The binder, a nanobody, covers a patch of a Flavobacteriales arsenate reductase made of a helix, the loop after it and a stretch near the C-terminus. Every structure here is computed, and every outcome rests on a prediction about the interface rather than on a measured affinity.

Target sequence: MHYNQNELVLLYNSERAKDRKTLAYALTVTSKINRQDLNAVRLSDTMLVMMLDRLGMDCKSLLNKADPYYQTYIRGKEMEPGDWYSVVKHRPSLLRAPVALYRGKAIVCETPTDVYKIAGNPVVI

Starting nanobody: EVQLVESGGGLVQAGESLRLSCAASGSGFRLYPFGWYRQPPGKQREGVAAIPSDRGKWYAESVKGRFAISKANAKNTVYLQMNSLRPEDTAVYYCKVVVNGREYWGQGTQVTVSS

Co-folded model of the target and the binder:
Amino acid sequence: MHYNQNELVLLYNSERAKDRKTLAYALTVTSKINRQDLNAVRLSDTMLVMMLDRLGMDCKSLLNKADPYYQTYIRGKEMEPGDWYSVVKHRPSLLRAPVALYRGKAIVCETPTDVYKIAGNPVVI
Amino acid sequence: EVQLVESGGGLVQAGESLRLSCAASGSGFRLYPFGWYRQPPGKQREGVAAIPSDRGKWYAESVKGRFAISKANAKNTVYLQMNSLRPEDTAVYYCKVVVNGREYWGQGTQVTVSS
């Protein structure tokens, strides 16, 4: 797959209504979307490191605290970064979503219209 | 299936205004987000404005402050008010709706702005 600087990457959970709504809003702004369903995606350590760096977050803070797995196995734990990456790679749906990435920037979309904040510089007239 | 029909295009002088309409068929209009796009001569189609089903709106930087998107739910219609038109706004304007992750487009309406 060719990756274009003018593509918006959206990591989203297709099972969650908020995430599907965020994708729909992004699609009204641009058709150049790389949609990554967290229920099917394979994340690399490189992708996770890049995403966390652009977000300015550590891995634990990007986890969905409302997830039952988080509450049972994650809450209160400290791990080395590589151990966190292994947790996320085995359970990508544990990530707070959606996450939008565009032209070297990243945001967590807390509401569906947050995707507009990163898509504010559309391509060429 | 959703059908969109744009209207209101035409030939205008620079500095004038035009109002485009996008009439949508089917149920659920209030629930779906809409966007306006344009394709200038010899260029790729580009996003112009978007209106979600929630509060908020998005505008491309080149039209911000001059164009306004709105919805009239009772009429199943999305509007694009285009003020202070410039020759570079010349394009075919398209309406888009997204339903269940799928994009539906209108046929387009021509806007031509002469100097």
């Amino acid at each position: 797959m060719h990756y274009n600087q003018n593509e918006l990457v959206l990591l989203y959970n297709s099972e969650r209504a908020k995430d599907r709504k965020t994708l729909a809003y992004a699609l009204t702004v641009t058709s150049k979307i790389n949609r990554q369903d967290l229920n099917a995606v394979r994340l690399s350590d490189t992708m996770l490191v890049m995403m966390l760096d652009r977000l300015g977050m550590d891995c634990k803070s990007l986890l969905n605290k409302a997830d039952p797995y988080y509450q049972t196995y994650i809450r209160g734990k400290e791990m080395e970064p590589g151990d966190w990456y292994s947790v996320v790679k085995h359970r990508p749906s544990l990530l707070r979503a959606p996450v939008a990435l565009y032209r070297g920037k990243a945001i967590v979309c807390e509401t569906p219209t947050d995707v507009y904040k990163i898509a504010g510089n559309p391509v060429v007239i | 299936e959703v059908q969109l029909v744009e209207s209101g295009g035409g030939l205008v002088q620079a500095g004038e205004s035009l109002r485009l309409s996008c009439a949508a068929s089917g149920s659920g209009f209030r629930l779906y987000p809409f966007g306006w796009y344009r394709q200038p001569p010899g260029k790729q189609r580009e996003g112009v404005a978007a209106i979600p089903s929630d509060r908020g709106k998005w505008y491309a930087e080149s039209v911000k402050g001059r164009f306004a998107i709105s919805k009239a739910n009772a009429k199943n219609t999305v509007y694009l008010q285009m003020n202070s038109l410039r020759p570079e706004d010349t394009a075919v304007y398209y309406c888009k709706v997204v339903v269940n992750g799928r994009e539906y487009w209108g046929q387009g309406t021509q806007v031509t702005v002469s100097s």

Numbering runs sequentially along each chain, not by an antibody scheme. Substituted residues always belong to the binder, and the residues they touch belong to the target. Each step is compared with the working design, the best so far.

## Step 1: positions 58 and 98

Problem: Trp58 in CDR2 rests on target Val29, Tyr116 and Pro122 and hydrogen-bonds to the Ala119 backbone. Val98 in CDR3 meets Ala24, Leu27 and Thr28. What follows from tyrosine in place of Trp58 and threonine in place of Val98?

Solution: Predicted affinity decreases sharply, and no reliable pose emerges. Losing the broad indole ring or adding a hydroxyl to a largely nonpolar contact could each be responsible.

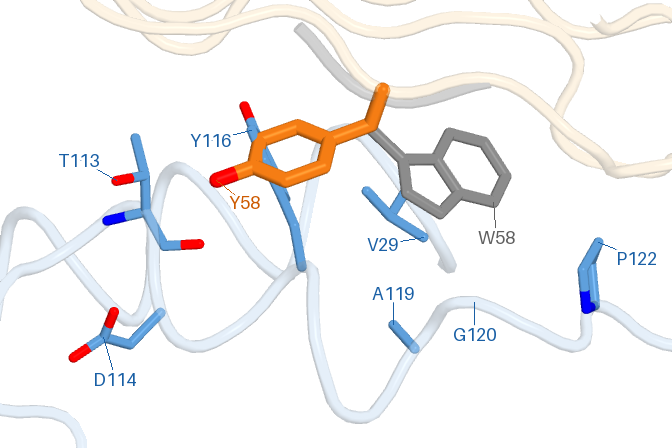
Tyrosine (orange) in place of Trp58 (gray), overlaid on the earlier pose near target Val29, Tyr116 and Pro122 (blue). Each close-up shows one of several predicted models, with close polar atoms joined by dashes; the text counts only contacts that most of the models share.

## Step 2: positions 98 and 103

Problem: Near Val98, CDR3's Glu103 lies against target Leu27 and hydrogen-bonds to Ser31. How does the design fare with phenylalanine in place of Val98 and glutamine in place of Glu103?

Solution: It is far less likely to bind, by the model, which cannot place it confidently. Glutamine can still hydrogen-bond, so crowding of the helix by phenylalanine is a plausible, unproven cause.

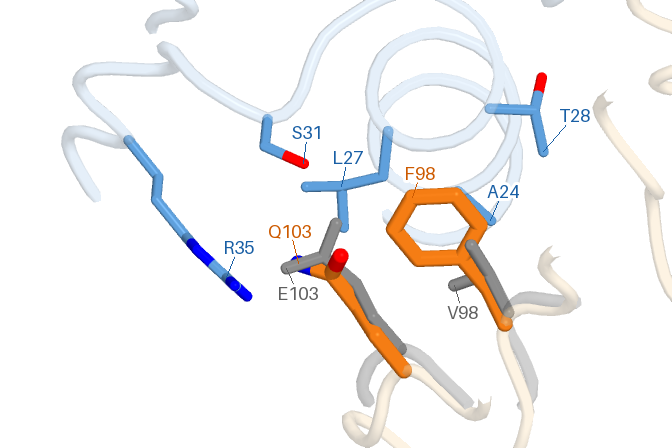
Phenylalanine in place of Val98 and glutamine in place of Glu103, overlaid on the earlier pose by target Leu27 and Ser31.

## Step 3: positions 98 and 101

Problem: Val98 sits on the target helix, and the backbone of Gly101 in CDR3 hydrogen-bonds to Arg35. What about isoleucine in place of Val98 and glutamate in place of Gly101?

Solution: The pair is predicted to boost binding and enters the working design. Ile98 keeps valine's partners, while Glu101 touches Leu23 and forms a salt bridge with Arg35; Glu103 slips off Leu27. Charge pairing and slightly fuller nonpolar contact may both help.

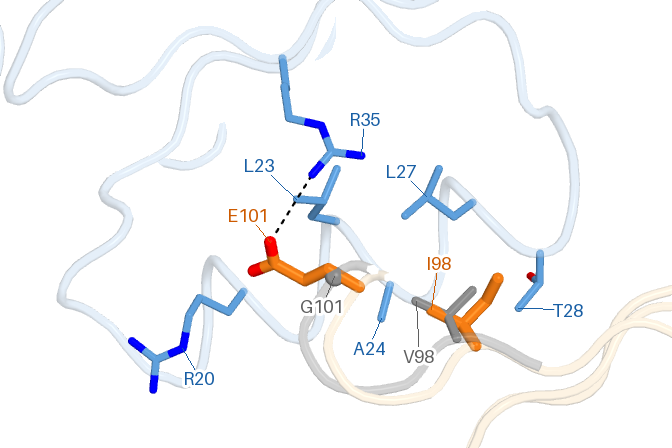
Isoleucine in place of Val98 and glutamate in place of Gly101, with target Leu23, Leu27 and Arg35.

## Step 4: positions 56 and 103

Problem: Gly56 in CDR2 grazes target Thr113 and Tyr116, and Glu103 bonds to Ser31. What comes of tyrosine in place of each?

Solution: The variant is expected to be a much weaker binder. With no trustworthy pose, contacts cannot show whether either ring is at fault.

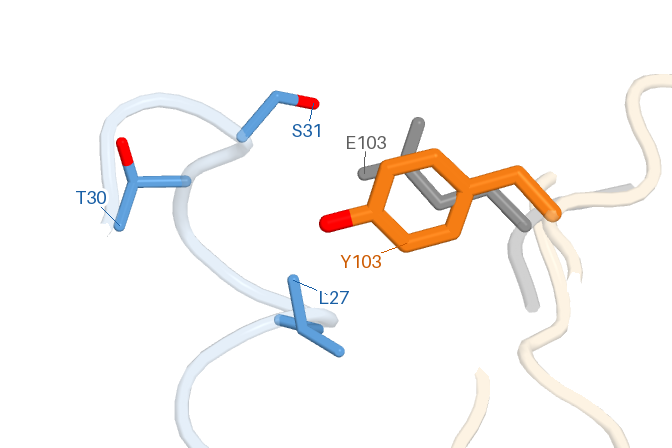
Tyrosine in place of Glu103, overlaid on the earlier pose beside target Leu27, Thr30 and Ser31.

## Step 5: positions 56 and 57

Problem: Next to Gly56, Lys57 only brushes target Tyr116, Pro122 and Val123. What happens with tyrosine in place of Gly56 and glutamine in place of Lys57?

Solution: Predicted affinity decreases steeply, and the pose is uncertain. The loop gains bulk and loses a charge together, so the cause remains open.

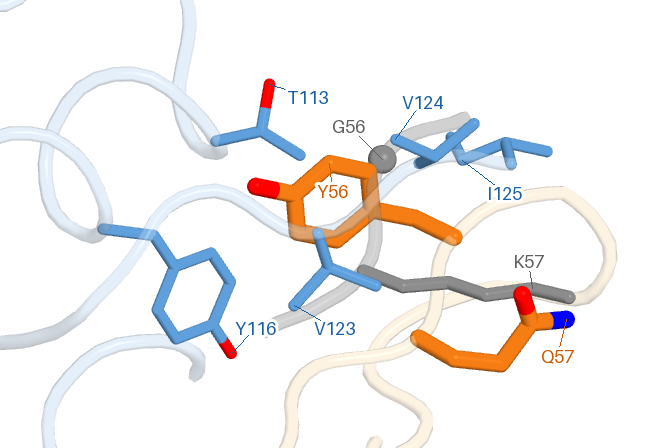
Tyrosine in place of Gly56 and glutamine in place of Lys57, near target Tyr116 and Val123.

## Step 6: positions 56 and 103

Problem: Gly56 still skims target Thr113 and Tyr116, and Glu103 bonds to Ser31. How do valine in place of Gly56 and arginine in place of Glu103 compare?

Solution: They are predicted to diminish binding greatly, leaving no dependable pose. Branched valine may strain the loop, or arginine may be unwelcome near the target's Lys32 and Arg35.

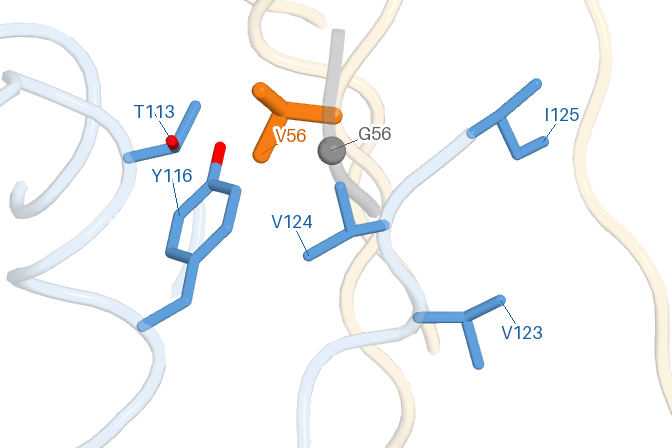
Valine in place of Gly56, overlaid on the earlier pose near target Thr113 and Tyr116.

## Step 7: positions 55 and 59

Problem: In CDR2, Arg55 lightly touches target Thr113, and Tyr59 leans on Val123. What is the effect of leucine in place of Arg55 and tryptophan in place of Tyr59?

Solution: By the model, this variant is much less likely to bind, and its placement is unsure. Leucine may be left exposed to water, or tryptophan may fit poorly against Val123.

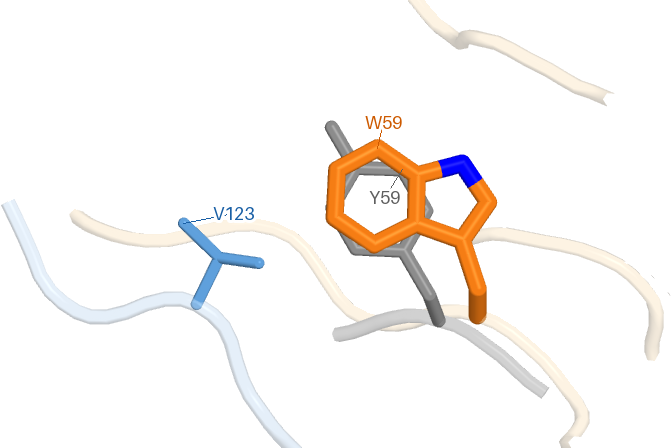
Tryptophan in place of Tyr59, beside target Val123.

## Step 8: positions 96 and 103

Problem: Lys96 in CDR3 hydrogen-bonds to the target's Leu27 backbone and, like Glu103, to Ser31. What results from threonine in place of Lys96 and tyrosine in place of Glu103?

Solution: Predicted affinity increases, and both substitutions are kept. Thr96 makes no lasting contact, but Tyr103 lies on Leu27 and Ser31 and hydrogen-bonds to the Leu27 and Thr30 backbones. The binder's framework Tyr37 trades a backbone bond at Thr28 for one at Ser31. Since Tyr103 fared poorly alongside Lys96 and Tyr56 in step 4, the shorter threonine may be making room for it.

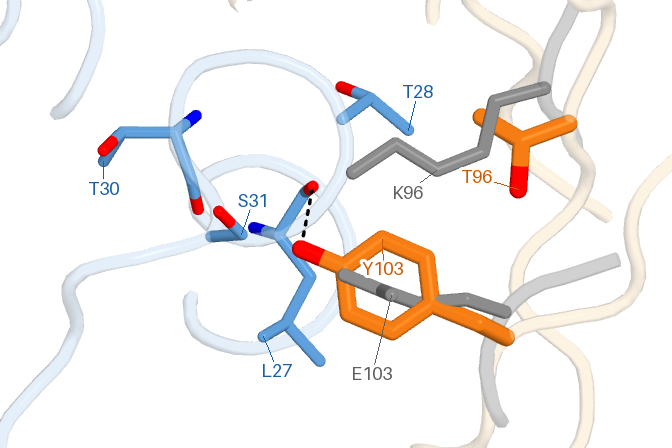
Threonine in place of Lys96 and tyrosine in place of Glu103, with target Leu27, Thr30 and Ser31.

## Step 9: positions 33 and 98

Problem: Pro33 in CDR1 nestles against target Ala24, Tyr25 and Thr28, and Ile98 against Ala24, Leu27 and Thr28. What about aspartate in place of Pro33 and leucine in place of Ile98?

Solution: A much weaker binder is expected, with no convincing pose. Burying a charge against this helix face is probably costly, though leucine's different branching could also matter.

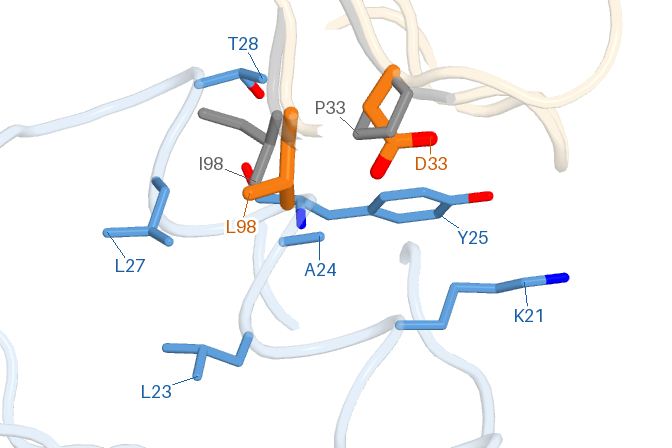
Aspartate in place of Pro33 and leucine in place of Ile98, overlaid on the earlier pose by target Ala24, Tyr25 and Thr28.

## Step 10: positions 54 and 103

Problem: Asp54 in CDR2 forms a salt bridge with target Lys21 and hydrogen-bonds to Tyr25. Tyr103 bonds to the Leu27 and Thr30 backbones. What does tryptophan in place of each do?

Solution: Predicted affinity decreases heavily, and no pose is secure. Tryptophan offers neither aspartate's charge nor tyrosine's hydroxyl, and either loss may count.

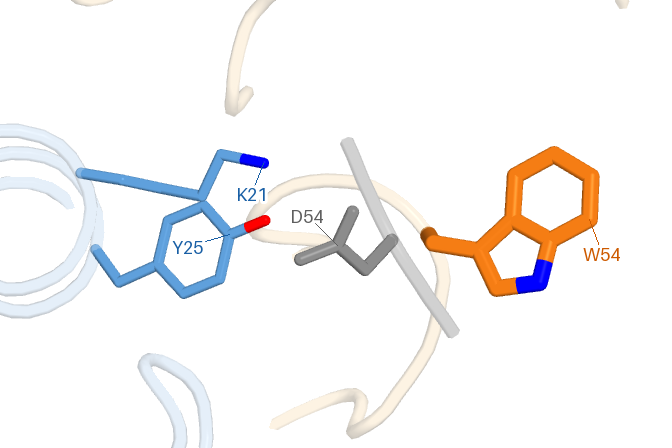
Tryptophan in place of Asp54, overlaid on the earlier pose near target Lys21 and Tyr25.

## Step 11: positions 56 and 57

Problem: Gly56 now has no consistent contact, and Lys57 just grazes target Tyr116. What follows from tyrosine in place of Gly56 and arginine in place of Lys57?

Solution: This variant is expected to be a stronger binder and becomes the working design. Tyr56 hydrogen-bonds to the Thr113 backbone and fits against Thr113, Tyr116, Pro122 and Val124. Arg57 rests on Ile125 and pairs backbone to backbone with Val123, as the binder's Arg55 now does with Ile125. Binder positions 50, 52 and 53 give up some helix contacts.

CDR2 seems to lie along the target's last strand like an added strand of sheet. Tyr56 appeared in poorly rated variants in steps 4 and 5, so it may depend on Arg57 or on the step 8 substitutions.

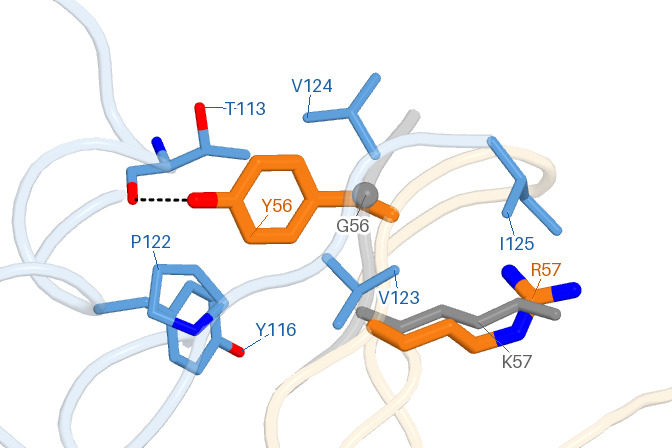
Tyrosine in place of Gly56 and arginine in place of Lys57, with target Thr113, Tyr116 and Pro122 to Ile125.

## Step 12: positions 55 and 57

Problem: Arg55 and Arg57 both lie on target Ile125, and their backbones pair with Ile125 and Val123 respectively. What happens with glycine in place of Arg55 and tyrosine in place of Arg57?

Solution: The pair is predicted to diminish binding substantially. Tyr57 keeps arginine's contacts, but Gly55 loses its hold on Ile125, and the binder's Tyr56 loses its Thr113 bond and Tyr116 packing. The helix contacts given up in step 11 return, suggesting that a more flexible loop slides back from the strand.

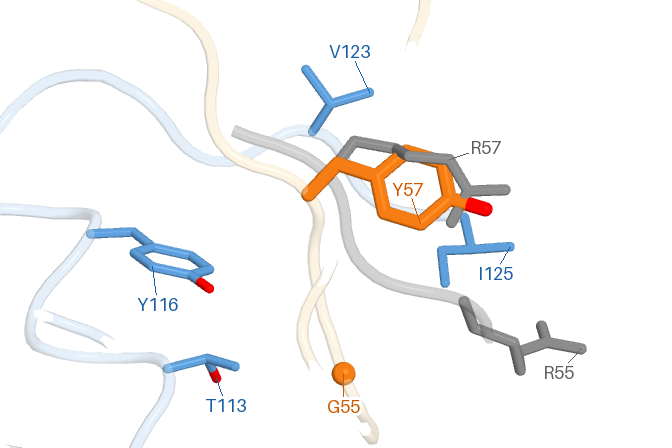
Glycine in place of Arg55 and tyrosine in place of Arg57, near target Val123 and Ile125.

## Step 13: positions 50 and 59

Problem: Ala50 in CDR2 abuts target Tyr116, while Tyr59 covers Val123 and pairs with the Asn121 backbone. How do phenylalanine in place of Ala50 and leucine in place of Tyr59 fare?

Solution: The model finds binding far less likely and offers no firm pose. Phenylalanine may overfill alanine's space, and leucine may cover Val123 less well.

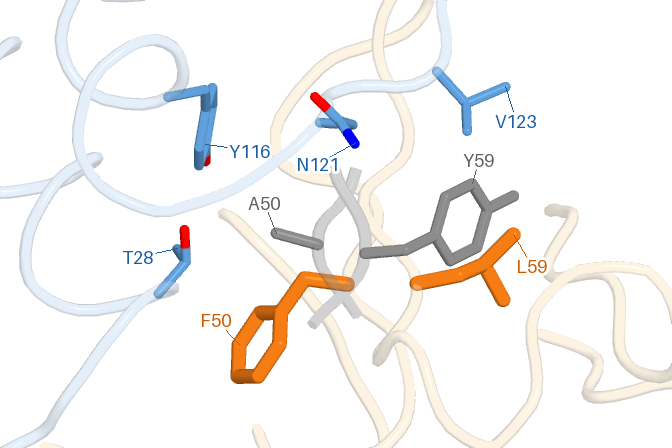
Phenylalanine in place of Ala50 and leucine in place of Tyr59, with target Tyr116, Asn121 and Val123.

## Step 14: positions 50 and 98

Problem: Ala50 touches target Tyr116, and Ile98 touches Ala24 and Leu27. What comes of asparagine in place of Ala50 and valine in place of Ile98?

Solution: Predicted affinity decreases markedly, without a credible pose. Valine served in the starting design, so suspicion leans toward the larger, polar asparagine, though neither is tested alone.

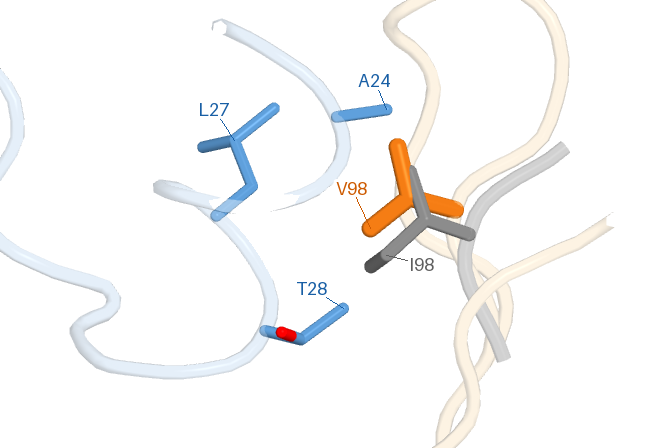
Valine in place of Ile98, facing target Ala24, Leu27 and Thr28.

## Step 15: positions 57 and 58

Problem: Arg57 meets target Val123 and Ile125, and Trp58 now spans Val29, Tyr116 and Ala119 to Pro122. What about threonine in place of Arg57 and alanine in place of Trp58?

Solution: The result is expected to be a far weaker binder, and its pose is unresolved. Alanine probably leaves a hollow where the indole lay, and threonine may also reach Ile125 less well.

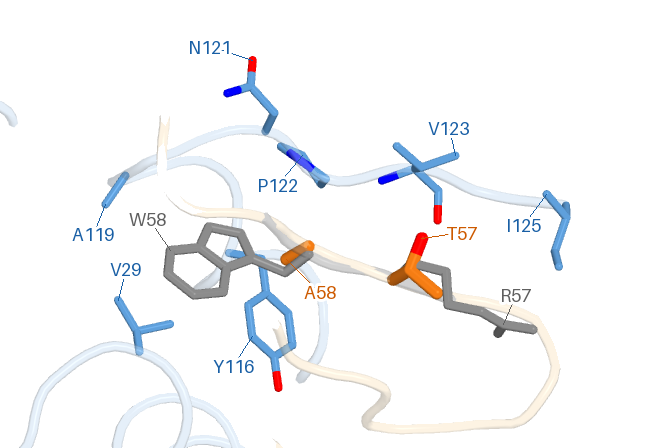
Threonine in place of Arg57 and alanine in place of Trp58, overlaid on the earlier pose by target Val29, Tyr116 and Ile125.

## Step 16: positions 52 and 103

Problem: Pro52 in CDR2 sits against target Tyr25 and Tyr116. Tyr103 lies on Leu27 and Ser31 and bonds to the nearby backbone. What is the effect of isoleucine in place of Pro52 and methionine in place of Tyr103?

Solution: They are predicted to diminish binding considerably. Both keep the old packing partners, but Met103 lacks the hydrogen bonds to Leu27 and Thr30. That points to tyrosine's hydroxyl, although proline's rigidity is lost too.

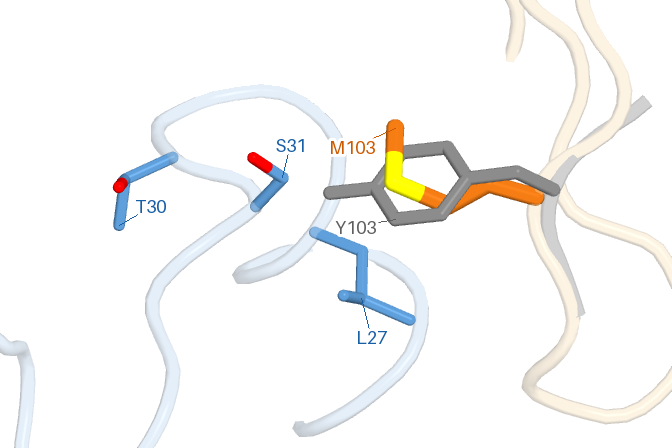
Methionine in place of Tyr103, with target Leu27, Thr30 and Ser31.

## Step 17: positions 52 and 101

Problem: Pro52 touches target Tyr25 and Tyr116. Glu101 now lies on Arg20 and Leu23, its backbone bonded to Arg35. What results from lysine in place of Pro52 and glycine in place of Glu101?

Solution: Binding becomes much less likely, by the model, and no clear pose remains. Lysine may be too long and charged for that aromatic niche, while glycine gives up the side chain's contacts.

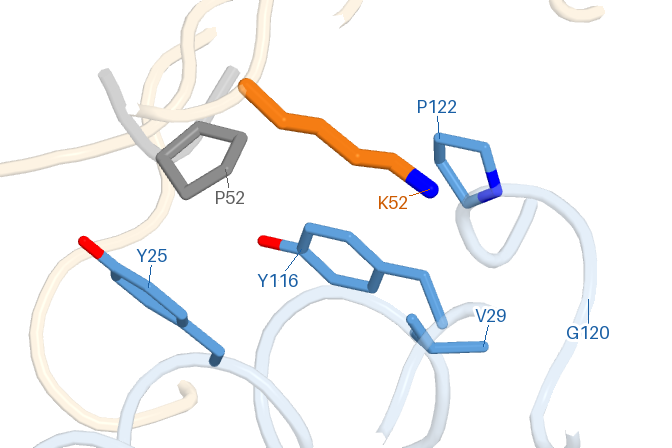
Lysine in place of Pro52, near target Tyr25 and Tyr116.

## Step 18: positions 58 and 103

Problem: Besides packing, Trp58 hydrogen-bonds to the target backbone at Ala119, and Tyr103 at Leu27 and Thr30. How do phenylalanine in place of Trp58 and asparagine in place of Tyr103 compare?

Solution: A large decrease in affinity is predicted, and the pose is doubtful. Phenylalanine lacks the indole's hydrogen-bond donor, and asparagine is probably too short to stand in for tyrosine.

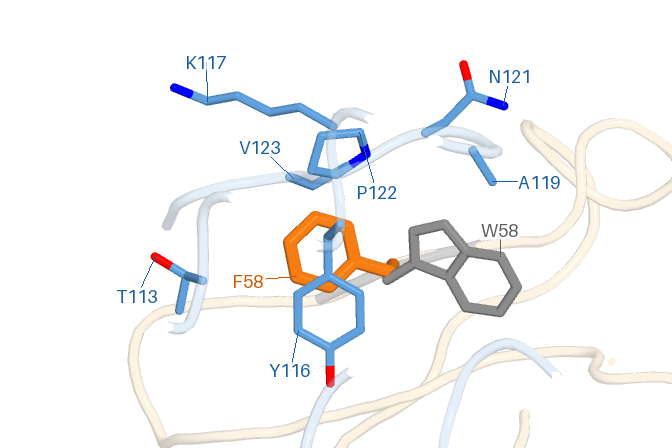
Phenylalanine in place of Trp58, overlaid on the earlier pose near target Tyr116, Ala119 and Pro122.

## Step 19: positions 52 and 103

Problem: Pro52 rests on target Tyr25 and Tyr116, and Tyr103 engages Leu27, Thr30 and Ser31. What happens with leucine in place of Pro52 and histidine in place of Tyr103?

Solution: The variant is expected to be a much weaker binder, with no assured pose. Leucine may unsettle the loop, and histidine may fall short of the backbone that tyrosine reaches.

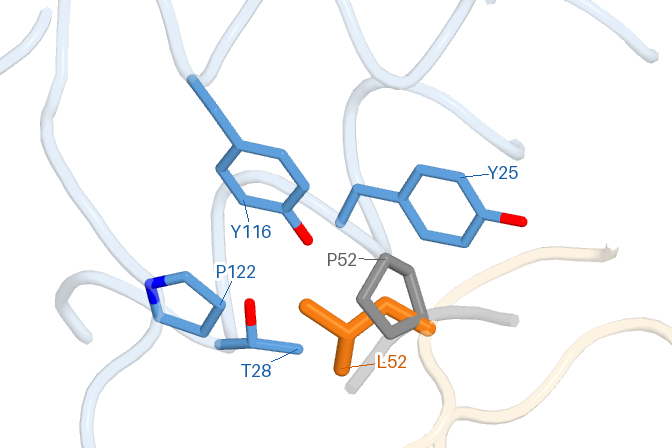
Leucine in place of Pro52, with target Tyr25 and Tyr116.

## The resulting design

The best design is that of step 11, carrying Tyr56, Arg57, Thr96, Ile98, Glu101 and Tyr103. It has a confidently modelled interface and is expected to be a far stronger binder than the start.

Final sequence: EVQLVESGGGLVQAGESLRLSCAASGSGFRLYPFGWYRQPPGKQREGVAAIPSDRYRWYAESVKGRFAISKANAKNTVYLQMNSLRPEDTAVYYCTVIVNERYYWGQGTQVTVSS

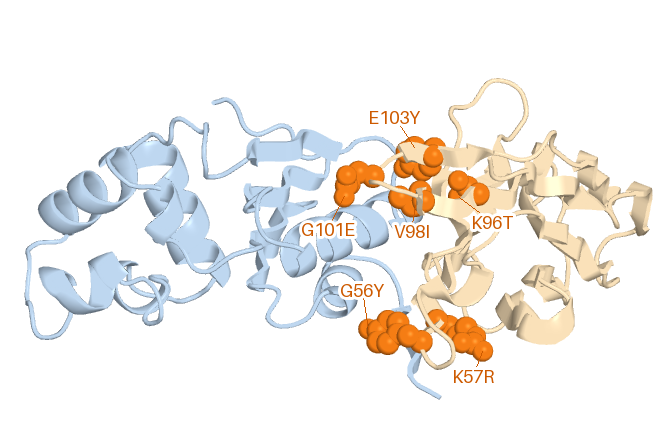
The whole final complex, with the target pale blue, the binder pale orange and side chains that differ from the start as orange spheres.

## What this target wants

On the target helix from Arg20 to Val29, the predictions favor compact nonpolar side chains, the binder's Pro33 and Ile98, with Glu101 near the target's arginines. At the helix end, they favor binder Tyr37 and Tyr103 bonding to exposed backbone, accompanied by a short Thr96.

Near the target's C-terminus, they favor binder Trp58 and Tyr56 against Tyr116 and Pro122, with small Ala50 and Pro52 alongside. The binder's Arg55, Arg57 and Tyr59 pair with the strand's backbone and cover Val123 and Ile125.

The predictions disfavor variants that shrink Trp58, enlarge Ala50 or Pro52, put glycine at 55, exchange Tyr103 or bring polar groups to 33 or 98. Because every substitution comes with a partner, these preferences are inferences, and the mixed fortunes of Tyr56 and Tyr103 suggest that a side chain's value depends on the rest of the design.